Target, a DUF3263 domain-containing protein from Mycobacteriales: MAKAHENLDDQPADILDFARRWYHYGGGSAEDILVEFGITEHEYFHRLGAVLDTRSFDPDDKEIDAIRVVVAARLTPGAR

Starting antibody Fv, numbered sequentially along each chain: VH: QVQLQQSRAELARPGASVKMSCKASGYTFTKYFIQWVKQRPGQALEWIGYIEPYRGTTKNNQKFKDKATLTADKSSSTAYMQLSSLTSDDSAVYYCARHDGKDDYWGQGTTLTVSS VL: DIVLTQSPAILSVTPGDSVSLSCRASQSVFIFLHWYQQRSHESPRLLITYADDLQSGIPSRFSGNGSGTDFTLNINSVETEDFGMYFCQQTSGETGTFGGGTKLEIK

In silico complex, binder last:
Amino acid sequence: MAKAHENLDDQPADILDFARRWYHYGGGSAEDILVEFGITEHEYFHRLGAVLDTRSFDPDDKEIDAIRVVVAARLTPGAR
Amino acid sequence: QVQLQQSRAELARPGASVKMSCKASGYTFTKYFIQWVKQRPGQALEWIGYIEPYRGTTKNNQKFKDKATLTADKSSSTAYMQLSSLTSDDSAVYYCARHDGKDDYWGQGTTLTVSS
Amino acid sequence: DIVLTQSPAILSVTPGDSVSLSCRASQSVFIFLHWYQQRSHESPRLLITYADDLQSGIPSRFSGNGSGTDFTLNINSVETEDFGMYFCQQTSGETGTFGGGTKLEIK
Repeated sequence: MAKAHENLDDQPADILDFARRWYHYGGGSAEDILVEFGITEHEYFHRLGAVLDTRSFDPDDKEIDAIRVVVAARLTPGAR
Repeated sequence: QVQLQQSRAELARPGASVKMSCKASGYTFTKYFIQWVKQRPGQALEWIGYIEPYRGTTKNNQKFKDKATLTADKSSSTAYMQLSSLTSDDSAVYYCARHDGKDDYWGQGTTLTVSS
Repeated sequence: DIVLTQSPAILSVTPGDSVSLSCRASQSVFIFLHWYQQRSHESPRLLITYADDLQSGIPSRFSGNGSGTDFTLNINSVETEDFGMYFCQQTSGETGTFGGGTKLEIK
């Protein structure tokens, strides 16, 4: 049944953790997002944008800057 | 100290299969993708694919879809690549690399020689 | 399929020369274009990521520019350790395709 007491590697904890793994490769496919979160890619990137807007990050953090580029690209009609 | 240690050189016959390994140390294995790259002597780098060890998700270059199978073992922090139906065109050096937007780490390469 | 075309294939220069290497993508890869150096008998190493972001430990004589489809790697005042192969890689759209490479060799 469930192996609740043997969690060596967890599922993605939140929207930002998934982005930190996938941003370098385009941010994750619609299929991978659906499997992970049960939501559309549009909904995912909207939520990710909100996370980026509401949390404090190092202004020189190039990873966060790259993630913002991914969000903008994935939410822009016709960029897909 | 991050390290990717690749398995020893392989010698194989046409039609066989080989499985090579890439053991990661010095970081949390499931946090970063491992890409695999082929390079024939004097030739360009050729992207084979990558694996997300967290879930085992893979994406492959279409050219290698039926040639290369990528897997990962979280308990040993090791990525694997199996090459099937070997031909002489598969003779090359194969690299694993942790490639992300912050850091760059490459294994030392595994040489595969396929000969009759 | 995204195709990266690097030019020239071979670039022969004298140490002290400044050079530019081209990488052209068949469709937009946004900023997801990365440059690698490979010296003879070595593993590749990352020089520049996201078109223009110089990696820690890489000399400032290396720089990159471009976005979308046209990218350039610049080497100001080539040094003897710079000779070798240069590859671009794109990571847009779930693939990690490499270009064909430019060989930088001593004239």

All structures and outcomes here come from computed predictions of the interface, and no affinity was measured.

## Round 1: light T91R

Light T91R was predicted to strongly destabilize the complex relative to the starting design, which remained the incumbent. In CDR-L3, threonine had hydrogen-bonded to the backbone of target H24 and rested against target H24 and Y25. The arginine variant could not be placed reliably, but a long, charged side chain plausibly overfilled this close-fitting site.

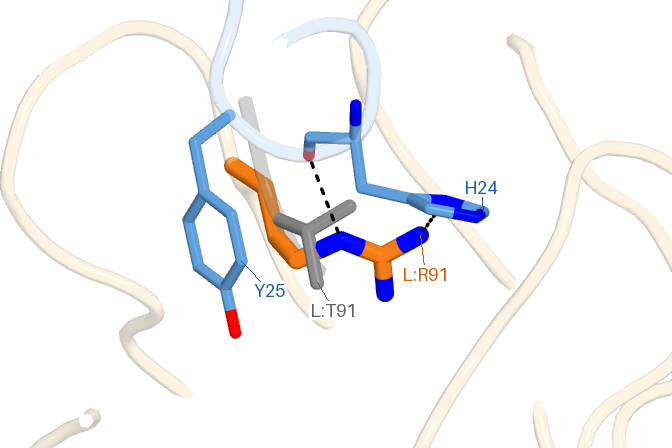
Light T91R near target H24 and Y25, with the old side chain gray, the new one orange and target residues blue. Throughout, dashed lines are the polar contacts of just the one model drawn; the text counts only contacts that most of the models share.

## Round 2: heavy F33M + Y50H + H99Y + D100T

Heavy F33M + Y50H + H99Y + D100T was computed to be highly unfavorable and was discarded. Heavy F33 and Y50 had both lain against target W22 and Y25, with F33 also reaching R21. Heavy H99 had hydrogen-bonded to target H24, which heavy D100 only grazed. Disturbing the aromatic cluster may have been costly, but no trustworthy arrangement emerged and no single mutation can be blamed.

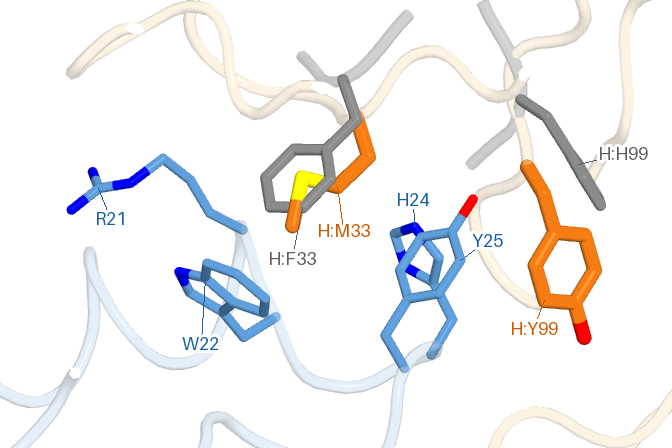
Heavy F33M and H99Y with target R21, W22, H24 and Y25.

## Round 3: light S92Y

Light S92Y was predicted to stabilize the complex and became the incumbent. Serine at this CDR-L3 position had made no lasting contact, whereas tyrosine reached target G26 in a loop and A73 in a helix. Such small residues leave room for a ring to approach, so the gain probably came from covering unused surface.

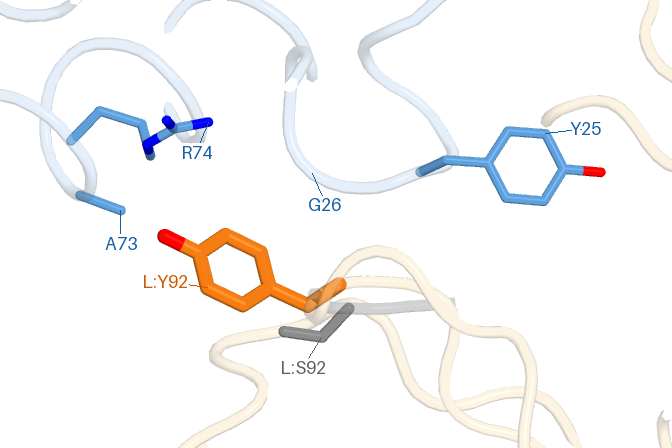
Light S92Y beside target Y25, G26, A73 and R74.

## Round 4: light I31M + Y50F + G93Y + G96A

Light I31M + Y50F + G93Y + G96A was computed to be favorable, and all four mutations were carried forward. In CDR-L1, isoleucine had touched target V69, and the longer methionine extended along the helix to D65 and A66 as well. In CDR-L2, phenylalanine gave up the tyrosine's hydrogen bond to target H24, kept its contacts with Y23, H24 and A66, and added K62. Light Y93 and A96 skimmed the target loop around Y25, where the glycines had made no stable contact.

Elsewhere, light D52 gained a salt bridge to target K62 and light T91 a hydrogen bond to target H24. Heavy K59 lost its salt bridge to target D32, and heavy E52 its hydrogen bond to target W22. Broader light-chain contact may have outweighed these losses, though the credit belongs to the set.

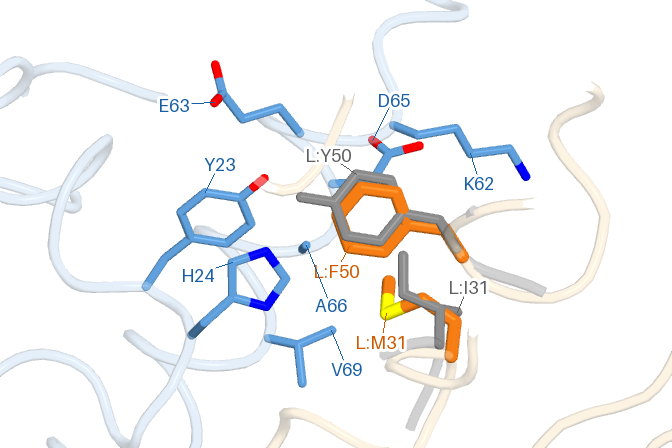
Light Y50F and I31M near target Y23, H24, K62, D65, A66 and V69, with the old binder laid onto the new pose.

## Round 5: heavy E52Y + H99T, light H34L + E94F

Heavy E52Y + H99T with light H34L + E94F was predicted to destabilize the complex, so the incumbent stayed. Heavy Y52 replaced a salt bridge to target R21 with hydrogen bonds to R21 and E36, while heavy R55 lost its own salt bridge to target E36. The heavy T99 backbone hydrogen-bonded to target H24, light L34 remained marginal, and light F94 gained contact with target G26, G28 and S29. The new contacts may not have repaid the lost charge pairs, although the mutations were not separated.

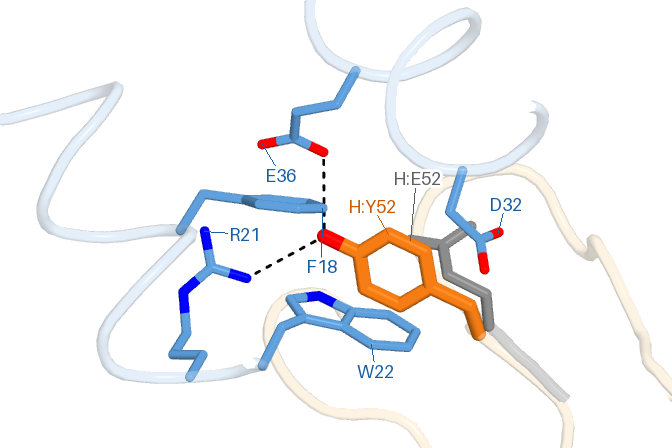
Heavy E52Y among target F18, R21, W22, D32 and E36, with the old binder laid onto the new pose.

## Round 6: heavy K102L

Heavy K102L was computed to be unfavorable and was dropped. This CDR-H3 lysine had formed a salt bridge with target D61, while leucine merely brushed target E63. A backbone hydrogen bond between light T91 and target Y25 also disappeared. A positive charge appears to suit this acidic patch better than a hydrocarbon does.

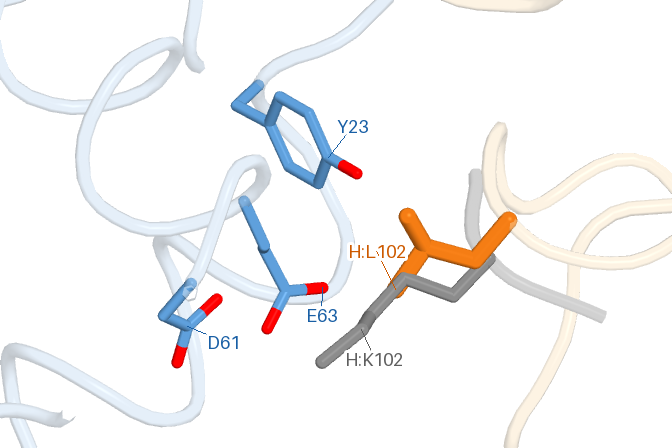
Heavy K102L near target Y23, D61 and E63.

## Round 7: light F50D

For light F50D, the prediction was strong destabilization, and phenylalanine was retained. Its ring had spanned target Y23, H24, K62 and A66, whereas aspartate offered only a hydrogen bond to H24. Light T91 lost its bond to that histidine, and recovery of the salt bridge from heavy K59 to target D32 did not rescue the design. A short, charged group probably left this surface poorly covered and was costly to remove from water.

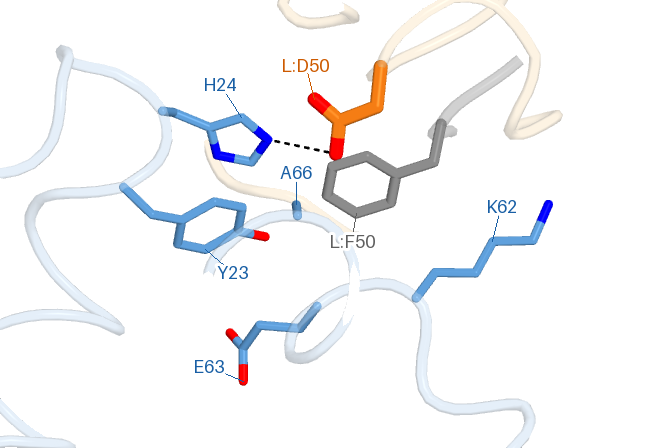
Light F50D with target Y23, H24, K62, E63 and A66.

## Round 8: heavy E52G + G101S, light F30W + T91K

Heavy E52G + G101S with light F30W + T91K was computed to be very unfavorable and was rejected. Heavy E52 had paired with target R21, heavy G101 had sat at the fringe of target Y23 and H24, and light F30 had touched target V69. Light T91 had hydrogen-bonded to target H24 and Y25. The variant's placement was too uncertain to interpret. Lysine at light 91 echoes the arginine of round 1, but the other mutations could also have contributed.

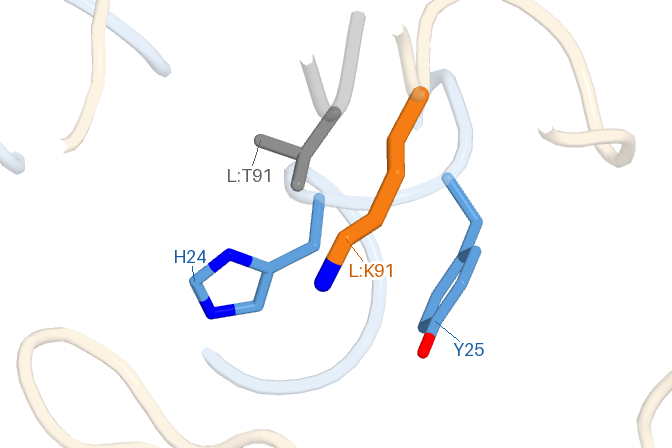
Light T91K beside target H24 and Y25.

## Round 9: light Y92P

Light Y92P was predicted to destabilize the complex and was not kept. Proline preserved the backbone hydrogen bond that tyrosine made with target G26 in the incumbent. However, light T91 lost its backbone bond to target Y25, and light F32 lost contact with target V70. Proline's restricted geometry may have shifted CDR-L3 and its neighbors.

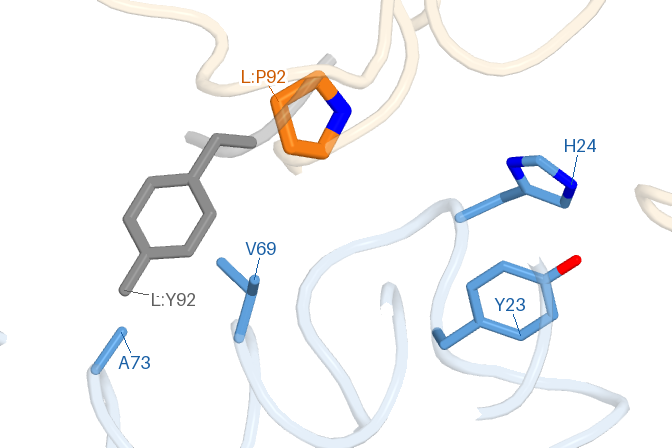
Light Y92P near target Y23, H24, V69 and A73.

## Round 10: light F30Y

Light F30Y was computed to be roughly neutral, leaving the incumbent in place. Either ring lay against target V69, and the added hydroxyl found no partner on the target. A new hydrogen bond from the heavy G101 backbone to target H24 brought no clear benefit.

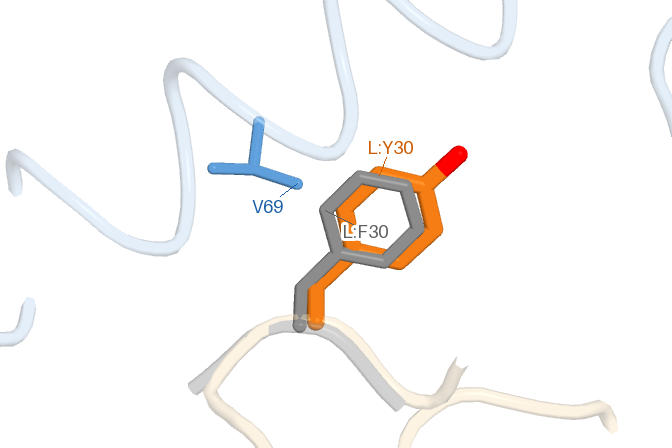
Light F30Y next to target V69.

## Round 11: light F30N

Light F30N was computed to be favorable and joined the incumbent. Asparagine touched target V69 just as phenylalanine had, while light Y92 lost its backbone hydrogen bond to target G26. These contacts do not explain the gain, though they suggest that this CDR-L1 position does not need a ring.

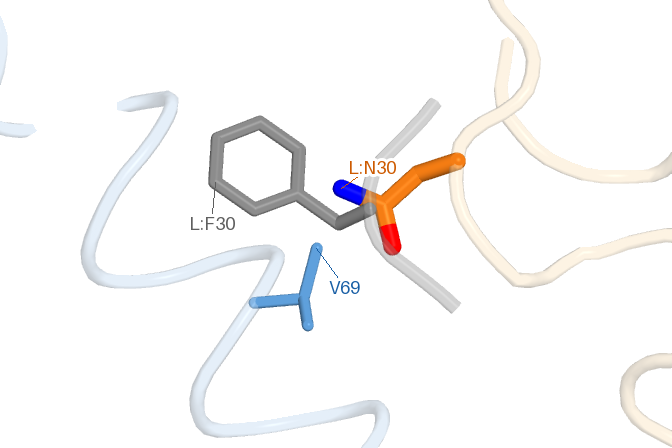
Light F30N next to target V69.

## Round 12: light F50Q

Light F50Q was predicted to destabilize the complex and was set aside. Glutamine made only glancing contact with target Y23, H24 and A66, and none with K62, all of which phenylalanine had covered. Together with the larger penalty for aspartate, this suggests that the site prefers a broad, nonpolar face.

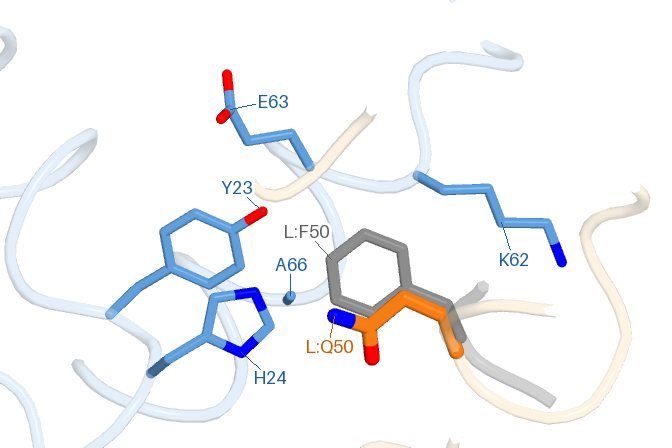
Light F50Q with target Y23, H24, K62, E63 and A66.

## Round 13: heavy F33Y

A large destabilization was predicted for heavy F33Y, and the incumbent stood. Tyrosine at this CDR-H1 position still met target W22 and Y25 and added a hydrogen bond to the W22 backbone, but no longer touched R21. Heavy Y50 lost target W22, heavy R55 lost its salt bridge to target E36, and heavy E52 came close to the like-charged target D32. Accommodating the hydroxyl seems to have displaced CDR-H2, at a cost greater than the new bond's value.

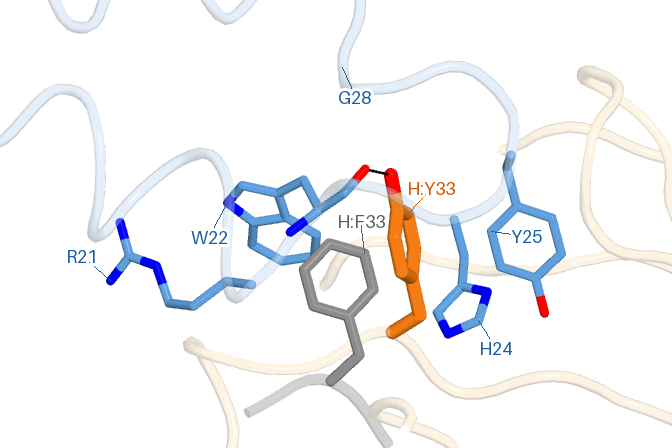
Heavy F33Y among target R21, W22, H24, Y25 and G28.

## Round 14: heavy F33L

Heavy F33L left predicted stability about unchanged and was not adopted. Leucine preserved the contacts with target R21, W22 and Y25, and heavy K102 gained a salt bridge to target E63. Set beside the tyrosine result, this implies that a nonpolar fit matters more here than aromaticity.

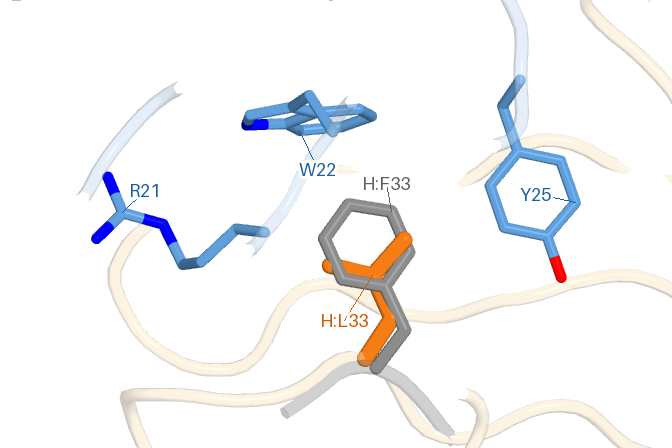
Heavy F33L against target R21, W22 and Y25.

## Round 15: heavy Q35W

Heavy Q35W was computed to make little difference, so glutamine stayed. It had only grazed target Y25, to which tryptophan formed a hydrogen bond. There was apparently room for the larger side chain, but the extra bond gave no evident advantage.

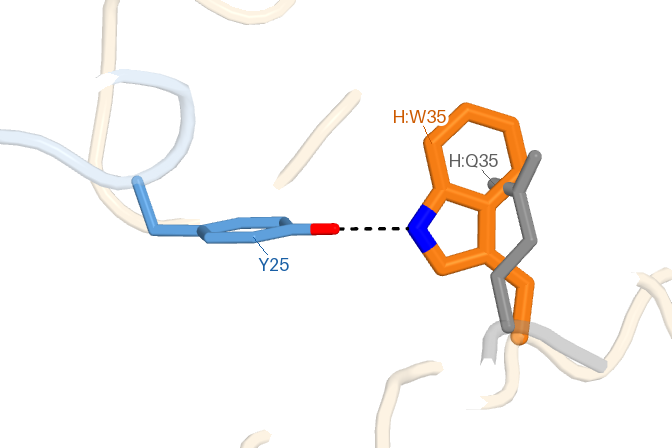
Heavy Q35W near target Y25.

## Round 16: heavy E52I + Y54F + R55H + G101W

Heavy E52I + Y54F + R55H + G101W was computed to be strongly unfavorable and was discarded. Heavy I52 kept contact with target W22 but lost the salt bridge to R21, and heavy H55 traded the salt bridge to target E36 for contact with D32 and V35. Heavy F54 remained peripheral, while heavy W101 gained contact with target Y23 and a hydrogen bond to H24. As in round 5, losing both CDR-H2 charge pairs is a plausible cause, though it was not isolated.

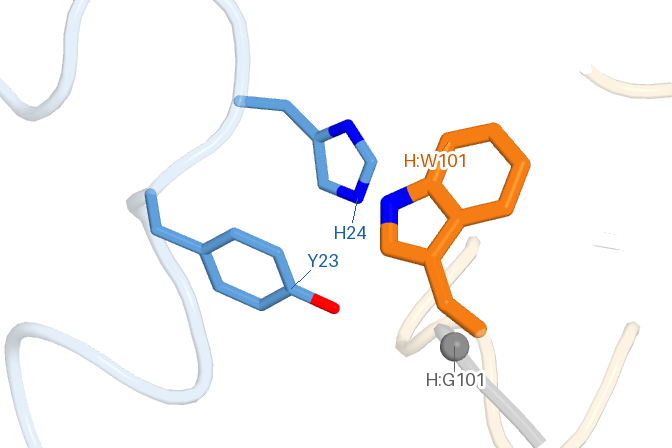
Heavy G101W beside target Y23 and H24.

## Round 17: heavy H99S

Heavy H99S was predicted to be essentially neutral, and the incumbent was unchanged. Histidine had rested against target H24, whereas serine made no persistent contact. The histidine contact may contribute little, or a salt bridge gained between heavy K102 and target E63 may have offset its loss.

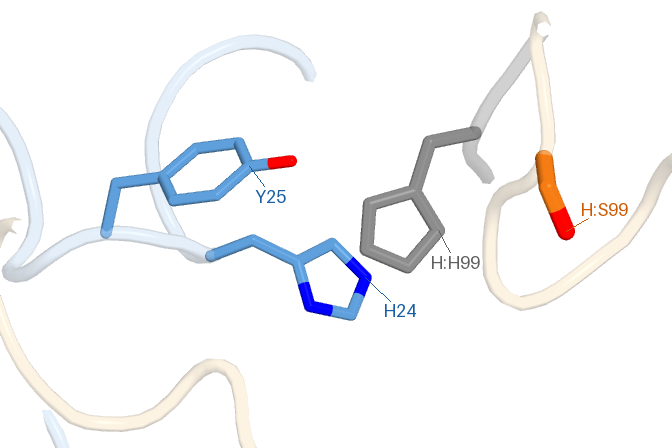
Heavy H99S near target H24 and Y25.

## What the predictions favor

The best design came from round 11 and carried light F30N + I31M + Y50F + S92Y + G93Y + G96A, with the heavy chain unchanged. It was computed to be far more favorable than the start, with moderate confidence in the modelled interface.

Final design: VH: QVQLQQSRAELARPGASVKMSCKASGYTFTKYFIQWVKQRPGQALEWIGYIEPYRGTTKNNQKFKDKATLTADKSSSTAYMQLSSLTSDDSAVYYCARHDGKDDYWGQGTTLTVSS VL: DIVLTQSPAILSVTPGDSVSLSCRASQSVNMFLHWYQQRSHESPRLLITFADDLQSGIPSRFSGNGSGTDFTLNINSVETEDFGMYFCQQTYYETATFGGGTKLEIK

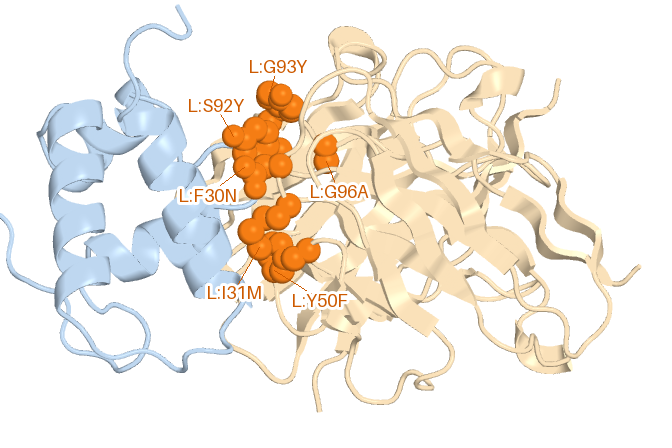
The whole final complex, with the target pale blue, the binder pale orange and side chains that differ from the start as orange spheres.

The predictions favor nonpolar coverage of target R21 through Y25 and the helix face from K62 to V70. Light 50 suits phenylalanine, with light M31 and F32 continuing along the helix, and heavy 33 suits phenylalanine or leucine beside heavy Y50. Light 91 appears to need a compact residue such as threonine, able to hydrogen-bond to target H24. Tyrosine is favored at light 92 and, for unclear reasons, asparagine at light 30.

Around this core, the models support complementary charges: heavy K102 near target D61 and E63 and, on less direct evidence, heavy E52 with target R21, heavy R55 with target E36 and light D52 with target K62. They disfavor long cations at light 91, proline at light 92, aspartate or glutamine at light 50, tyrosine at heavy 33 and leucine at heavy 102. They also caution against giving up existing packing or salt bridges merely to add a hydrogen bond.